Editing a nanobody against a bacterial GIY-YIG nuclease family protein

Target sequence: MSGERTRGVYVLWLEVSGEVRIGRLGRWRLDGGYAYVGSARGPGGFRRLQRHREVAEGRNPTRRWHIDFLLAVGAWRGAFILETDDPRMECRLARALAERLPPAIPRFGSSDCRCPTHLFAVPDVARFHRLIVELGLRPF

Starting nanobody: QVQLVESGGALVQPGGSLRLSCAASGFTVSNNAMRWYRQAPGKEREWVAGMNRILGSISYEDSVKGRFTISRDDARNTVYLQMNSLKPEDTAVYYCNVMMEGEYWGQGTQVTVSS

The two are predicted to dock like this:
């Protein structure tokens, strides 16, 4: 469908259970589904999602970003994309999720945004899927 | 029942223009993210343009930016793709798409750019 080098923003959906150390954010107890907002604005575009999948599957030992620590211990549930060349869309997407989903870990992945976090809890799978559709994202 | 019907495809000369239409039924185009894709022979389907009113996004693939314009007519529940400065590499079947409870596609409309 969309090429892997197509650019845009995404939501990762993970299942995480247990205590996780997330770089300088410290230790956090997580239990359930989580949604992470990120961007794929570089020349590789959505190939970044393949890199994230490799971390989640244990084929990439890199622990550079906050999301890497969750990917390493969590179960990959999926990724959803919005193709865009708008540099503001990551923050806009995160704000839209914040209106509907509980925040999970303060300041997670949000250095370029005034949002408190880019990581949200997903307590209700059906409601989460409806939100993804309402926001116009599609499966990767 | 969700349905998308593309029309407006034609044979045109390089440098020409076309406007494609995607008539929608079973949902309201203004409430959903609408996308145009294209598929050239022997190639994968590729994203061309998107309009997402909820997130306030109008976006284009690099190779069509500045030449193609996506728009909509809410009264007719229709999405358009205005294609200017057409090139032979724009030759493809063009599809519109919406993601709701599942992914929906139209039947496509053929655009051929050739002298």
């Amino acid at each position: 469908m969309s090429g892997e080098r197509t650019r845009g923003v995404y939501v990762l959906w993970l299942e995480v259970s247990g205590e996780v150390r997330i770089g300088r954010l410290g230790r956090w107890r997580l239990d359930g589904g989580y949604a992470y907002v990120g961007s794929a604005r570089g020349p590789g575009g959505f190939r970044r999602l393949q890199r994230h999948r490799e971390v989640a599957e244990g084929r990439n030992p890199t622990r550079r970003w906050h999301i890497d620590f969750l990917l390493a211990v969590g179960a990959w549930r999926g990724a959803f994309i919005l193709e865009t060349d708008d540099p503001r869309m990551e923050c806009r997407l995160a704000r839209a999720l914040a209106e509907r989903l509980p925040p999970a870990i303060p300041r997670f992945g949000s250095s370029d945004c005034r949002c408190p976090t880019h990581l949200f809890a997903v307590p209700d799978v059906a409601r989460f899927h409806r939100l993804i559709v309402e926001l116009g994202l599609r499966p990767f | 029942q969700v349905q998308l019907v593309e029309s407006g495809g034609a044979l045109v000369q390089p440098g020409g223009s076309l406007r494609l239409s995607c008539a929608a039924s079973g949902f309201t185009v203004s409430n959903n993210a609408m996308r145009w894709y294209r598929q050239a022979p022997g190639k994968e389907r590729e994203w061309v343009a998107g309009m997402n009113r909820i997130l306030g996004s109008i976006s284009y693939e690099d190779s069509v930016k500045g030449r193609f314009t996506i728009s909509r007519d809410d009264a007719r529940n229709t999405v358009y793709l205005q294609m200017n400065s057409l090139k032979p590499e724009d030759t493809a079947v063009y599809y519109c798409n919406v993601m709701m409870e599942g992914e929906y596609w139209g039947q496509g409309t053929q655009v051929t750019v050739s002298s």

The site spans the target's I81–D86 strand and loop, helical residues M89, R92 and L135, and the G136–P139 loop. Numbering is sequential along each chain, without an antibody scheme. Every structure and binding effect here, however plausible, is computed rather than measured. All edits are to the binder, and each mutant is built on and compared with the reference, the best design so far.

1. Would one expect I54→A/G56→A, in CDR2, to weaken binding? Result: No, better binding is expected, and this becomes the reference. I54 only grazes target E134 and L135, whereas A54 rests against L135, perhaps fitting more snugly. Position 56 keeps its backbone hydrogen bond to target R92. Either edit could be responsible.

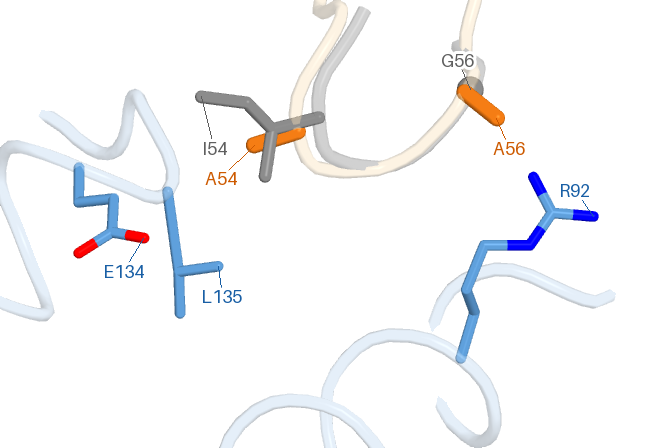
I54→A/G56→A beside target R92, E134 and L135, with old side chains gray, new ones orange and target residues blue. Only one of the repeated predictions is pictured each time, with dashes for its possible hydrogen bonds; the discussion ignores those that don't recur across predictions.

2. True or false: R35→Y/N52→K, in CDR1 and CDR2, boosts affinity. Result: False; predicted affinity falls sharply, and no reliable pose emerges. The edits remove R35, which forms a salt bridge with target E83, and N52, which hydrogen-bonds to the backbone of target L135. Losing the charge pair is a plausible cause.

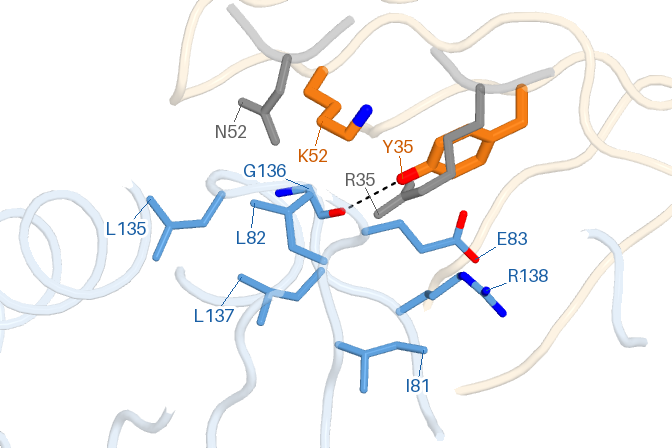
R35→Y/N52→K near target E83, L135, G136 and R138.

3. What does N52→Y/A56→D do to affinity? Result: It raises predicted affinity, and both edits are kept. Y52 gives up the L135 bond but lies against target L82 and E83, hydrogen-bonding to E83's backbone and side chain. D56 only brushes target R92, so the ring's broader contact seems the likelier contributor.

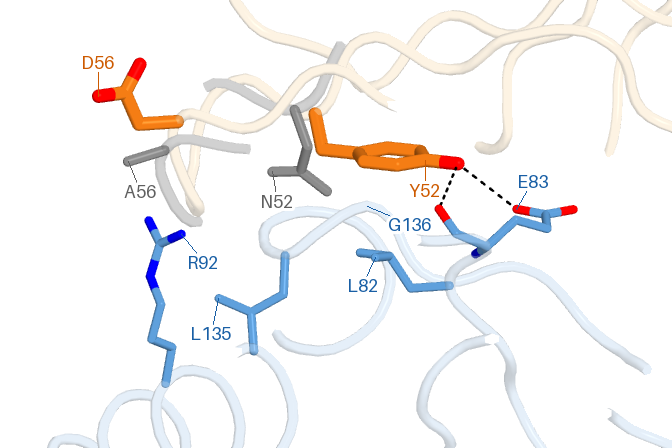
N52→Y/A56→D with target L82, E83, R92 and L135.

4. Which way does affinity move with A33→L/R35→K/A54→T? Result: Steeply downward in the prediction, with no dependable pose. The small A33 and A54 sit against target G136 and L135, where larger groups may crowd. Lysine keeps R35's charge but may not reproduce its bonds to target I81, E83 and G136.

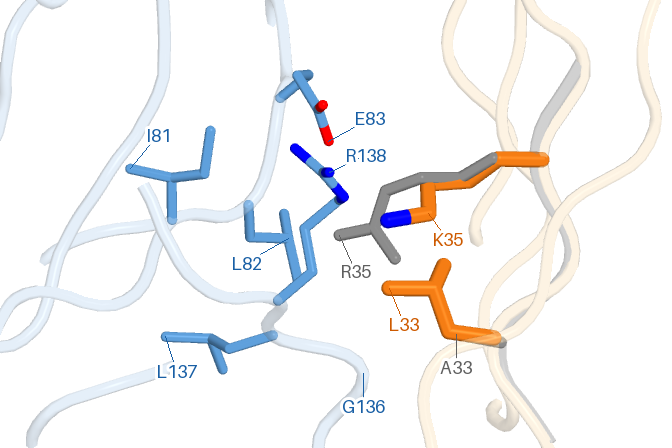
R35→K/A33→L, laid onto the reference pose, near target I81, E83, G136 and R138.

5. Is M100→L, in CDR3, predicted to weaken binding? Result: No, stronger binding is predicted, and L100 joins the reference. Both hydrophobic side chains make only glancing contact with target V133, so the contacts do not explain the gain.

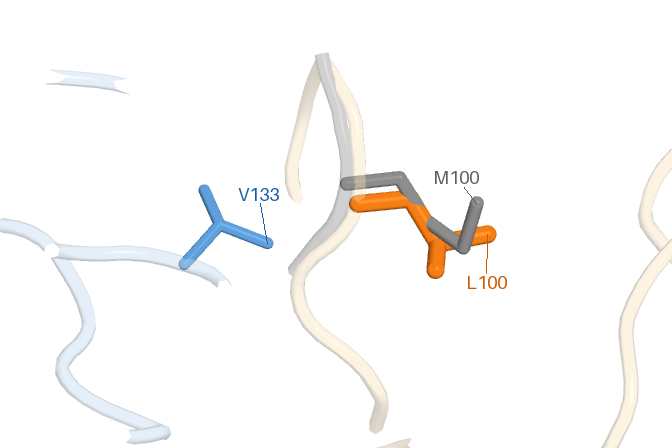
M100→L beside target V133.

6. True or false: Y52→N/A54→L/D56→G increases affinity. Result: False; modelled affinity drops greatly. N52 recovers the bond to target L135 but abandons L82 and E83. L54 touches target E134 and L135, and G56 keeps the backbone bond to target R92. The missing ring may account for part of the loss.

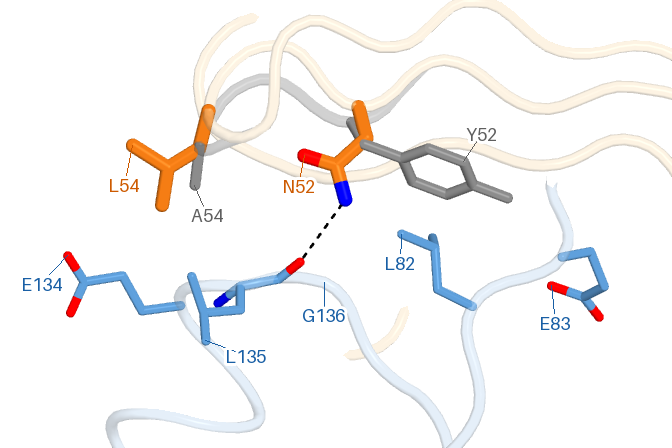
Y52→N/A54→L among target L82, E83, E134 and L135.

7. How does Y52→F/S59→G, in CDR2, affect affinity? Result: It greatly reduces predicted affinity. F52 still touches target L82 but, lacking the hydroxyl, makes no hydrogen bonds to E83. Glycine loses S59's hydrogen bond and packing with target T84. Both polar losses may matter.

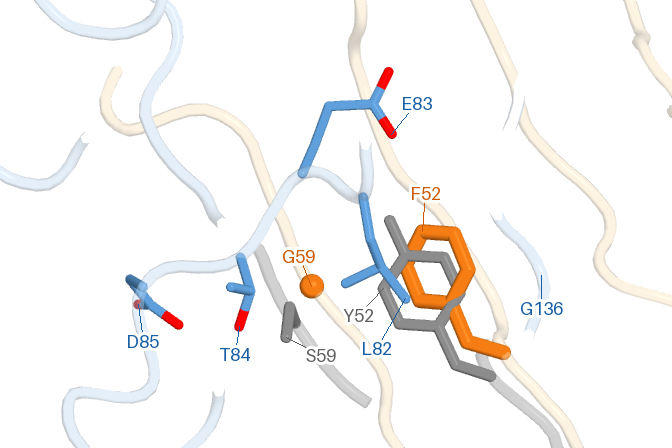
Y52→F/S59→G beside target L82, E83 and T84.

8. In which direction does S59→H move affinity? Result: Far downward, by prediction. H59 retains the hydrogen bond and packing with target T84 and adds contact with D86, so the contacts offer no clear explanation. Possibly this spot accommodates a small hydroxyl more easily than a ring.

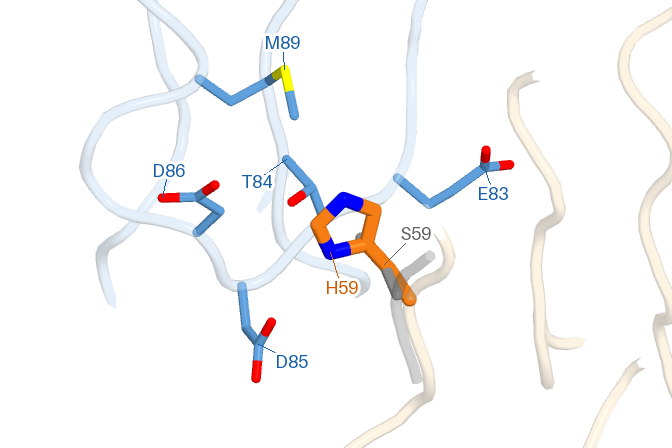
S59→H next to target T84, D85 and D86.

9. Would one expect Y52→N/M99→Q to bind less well than the reference? Result: Yes, weaker binding is predicted. N52 again trades target L82 and E83 for L135, and binder R35 loses its bond to the backbone of target I81. In CDR3, the more polar Q99 keeps M99's contacts with target R138 and P139 but loses V133.

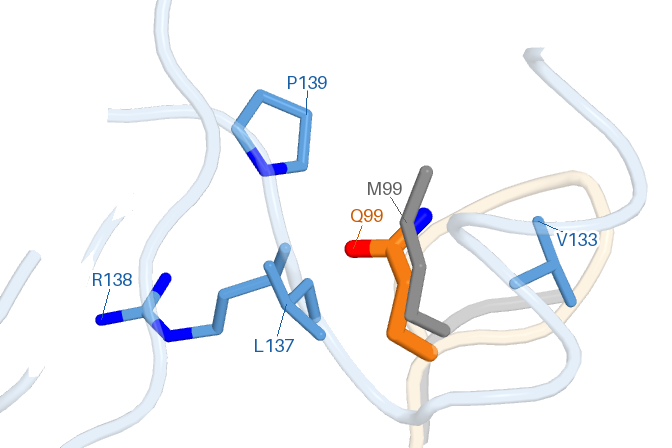
M99→Q near target V133, R138 and P139.

10. True or false: Y52→L/S57→R/L100→F improves affinity. Result: False; computed affinity plunges, and the pose is uncertain. Leucine cannot supply Y52's side-chain hydrogen bonding to target E83. Arginine puts bulk and positive charge where S57 skims target D86, M89 and R92, while phenylalanine enlarges a marginal contact position. Their effects cannot be separated.

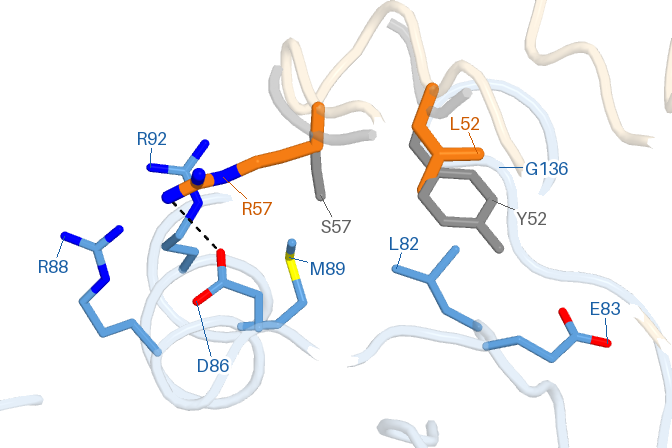
Y52→L/S57→R near target L82, E83, D86, M89 and R92.

11. What does Y52→N/A54→I do to affinity? Result: It lowers predicted affinity substantially. N52 gives up target L82 and E83, while I54 leans on target E134 instead of L135. The drop exceeds that of mutant 9, which also carries N52, suggesting that position 54 prefers a small side chain.

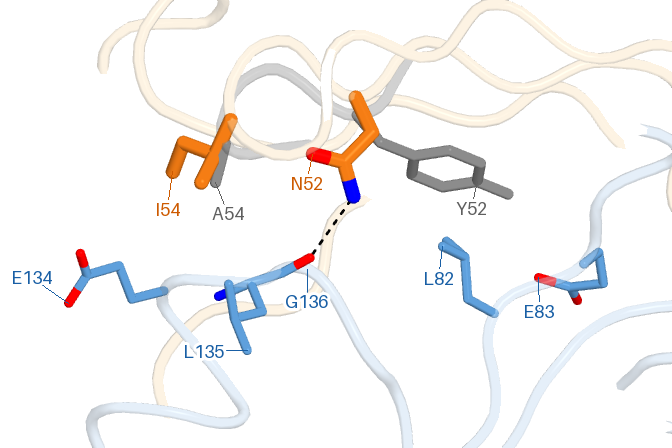
Y52→N/A54→I with target L82, E83, E134 and L135.

12. Where does affinity go with L55→R/D56→R, in CDR2? Result: Sharply down in the prediction, with no trustworthy pose. L55 lies against target M89, and both positions bond through their backbones to target R92. Two arginines may repel R92 while spoiling a hydrophobic contact.

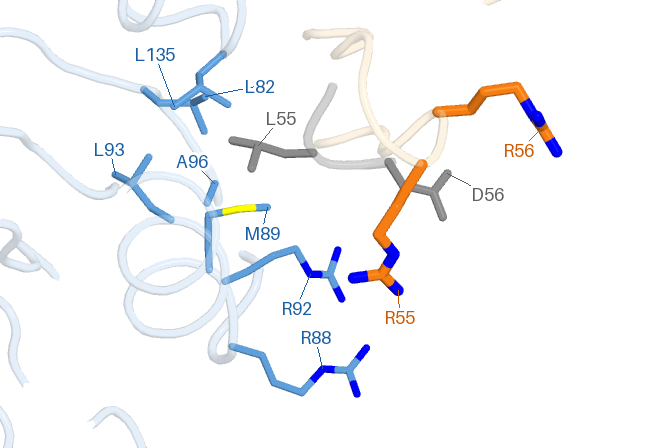
L55→R/D56→R, laid onto the reference pose, near target M89, R92 and L93.

13. Would one expect poorer binding from S57→D/S59→R/N97→A? Result: Yes, much poorer binding is expected, and the mutant cannot be placed reliably. D57 would bring a like charge near target D86, and R59 replaces the compact partner of target T84. In CDR3, N97 only grazes target R138. Repulsion and crowding are both possible causes.

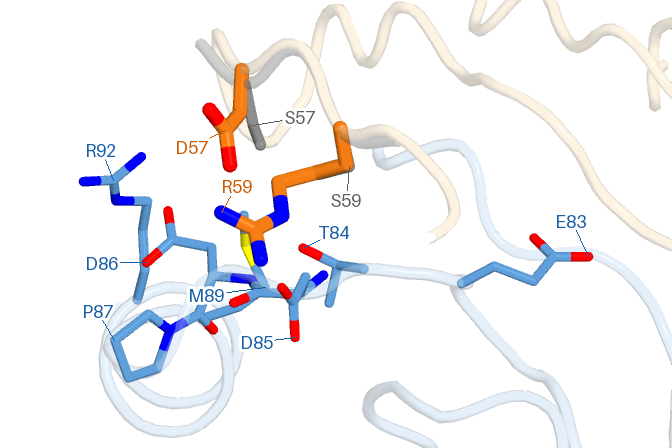
S59→R/S57→D, laid onto the reference pose, near target T84, D86 and M89.

14. True or false: V29→I/N31→R/N32→A, in CDR1, boosts affinity. Result: True; predicted affinity rises, and all three edits are kept. None of these positions touches the target steadily, before or after, so the effect is probably indirect. Binder S57 gains a hydrogen bond to target D86 and packing against M89, although binder Y52 loses its bond to the side chain of target E83.

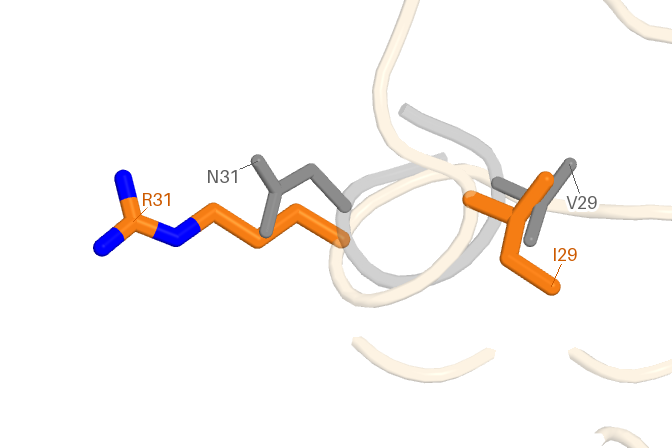
V29→I/N31→R, with no target residue close enough to draw.

15. What does R35→Y alone do to affinity? Result: It cuts predicted affinity severely. Y35 still bonds to the backbone of target G136 and touches R138, but the salt bridge to target E83 disappears. That charge pair apparently outweighs any repulsion between binder R35 and target R138.

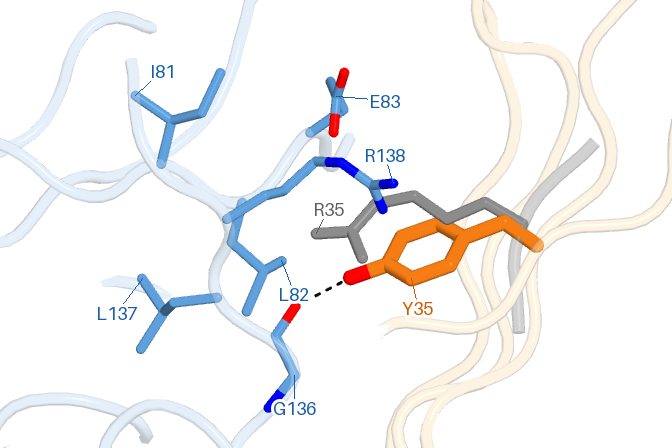
R35→Y among target E83, G136 and R138.

16. Which way does affinity move with R35→L/L55→N/S57→F? Result: Far downward in the model, and the binder adopts a different pose. L35 touches target E134 and has no salt bridge, while N55 loses L55's hold on target M89, R92, L93 and L135. F57 covers that largely hydrophobic patch instead, apparently without compensating.

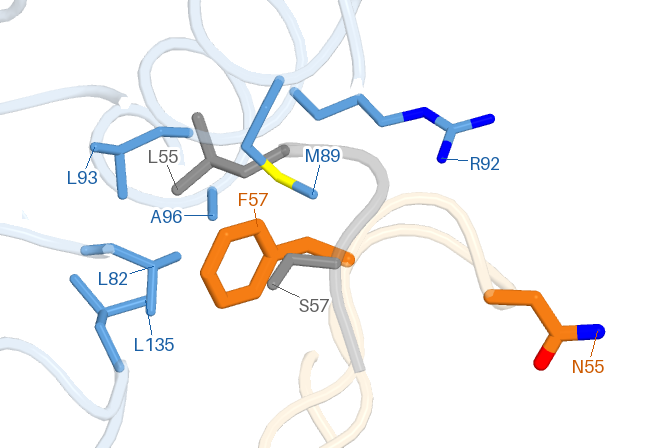
S57→F/L55→N, with the old binder laid onto the new pose, near target L82, M89, R92, L93 and L135.

The best design is mutant 14, carrying V29→I/N31→R/N32→A/N52→Y/I54→A/G56→D/M100→L. It is predicted to bind far better than the start, with a confidently modelled interface.

Final nanobody: QVQLVESGGALVQPGGSLRLSCAASGFTISRAAMRWYRQAPGKEREWVAGMYRALDSISYEDSVKGRFTISRDDARNTVYLQMNSLKPEDTAVYYCNVMLEGEYWGQGTQVTVSS

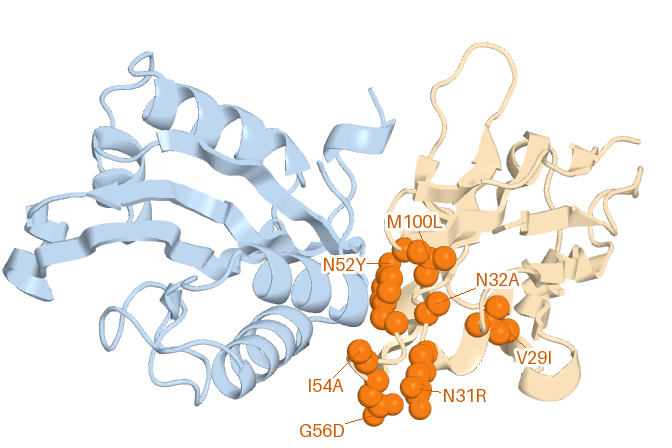
The final complex, with the target pale blue, the binder pale orange and side chains that differ from the start as orange spheres.

For this target, the predictions favor arginine at binder position 35, paired with target E83, and a small hydroxyl at 59, against target T84. Single edits support both. Combined edits point to tyrosine at 52 for target L82 and E83, alanine at 54 for target L135, and a hydrophobic side chain at 55 for target M89 and L93. The backbone at 55 and 56 holds target R92.

Leucine is favored over methionine at 100, and the CDR1 trio I29, R31 and A32 helps without direct contact. Binder Y37, W47, K65 and E103 also contact the target but are never varied. The predictions argue against removing the charge at 35, replacing Y52, enlarging 54, 57 or 59, or placing arginines beside target R92.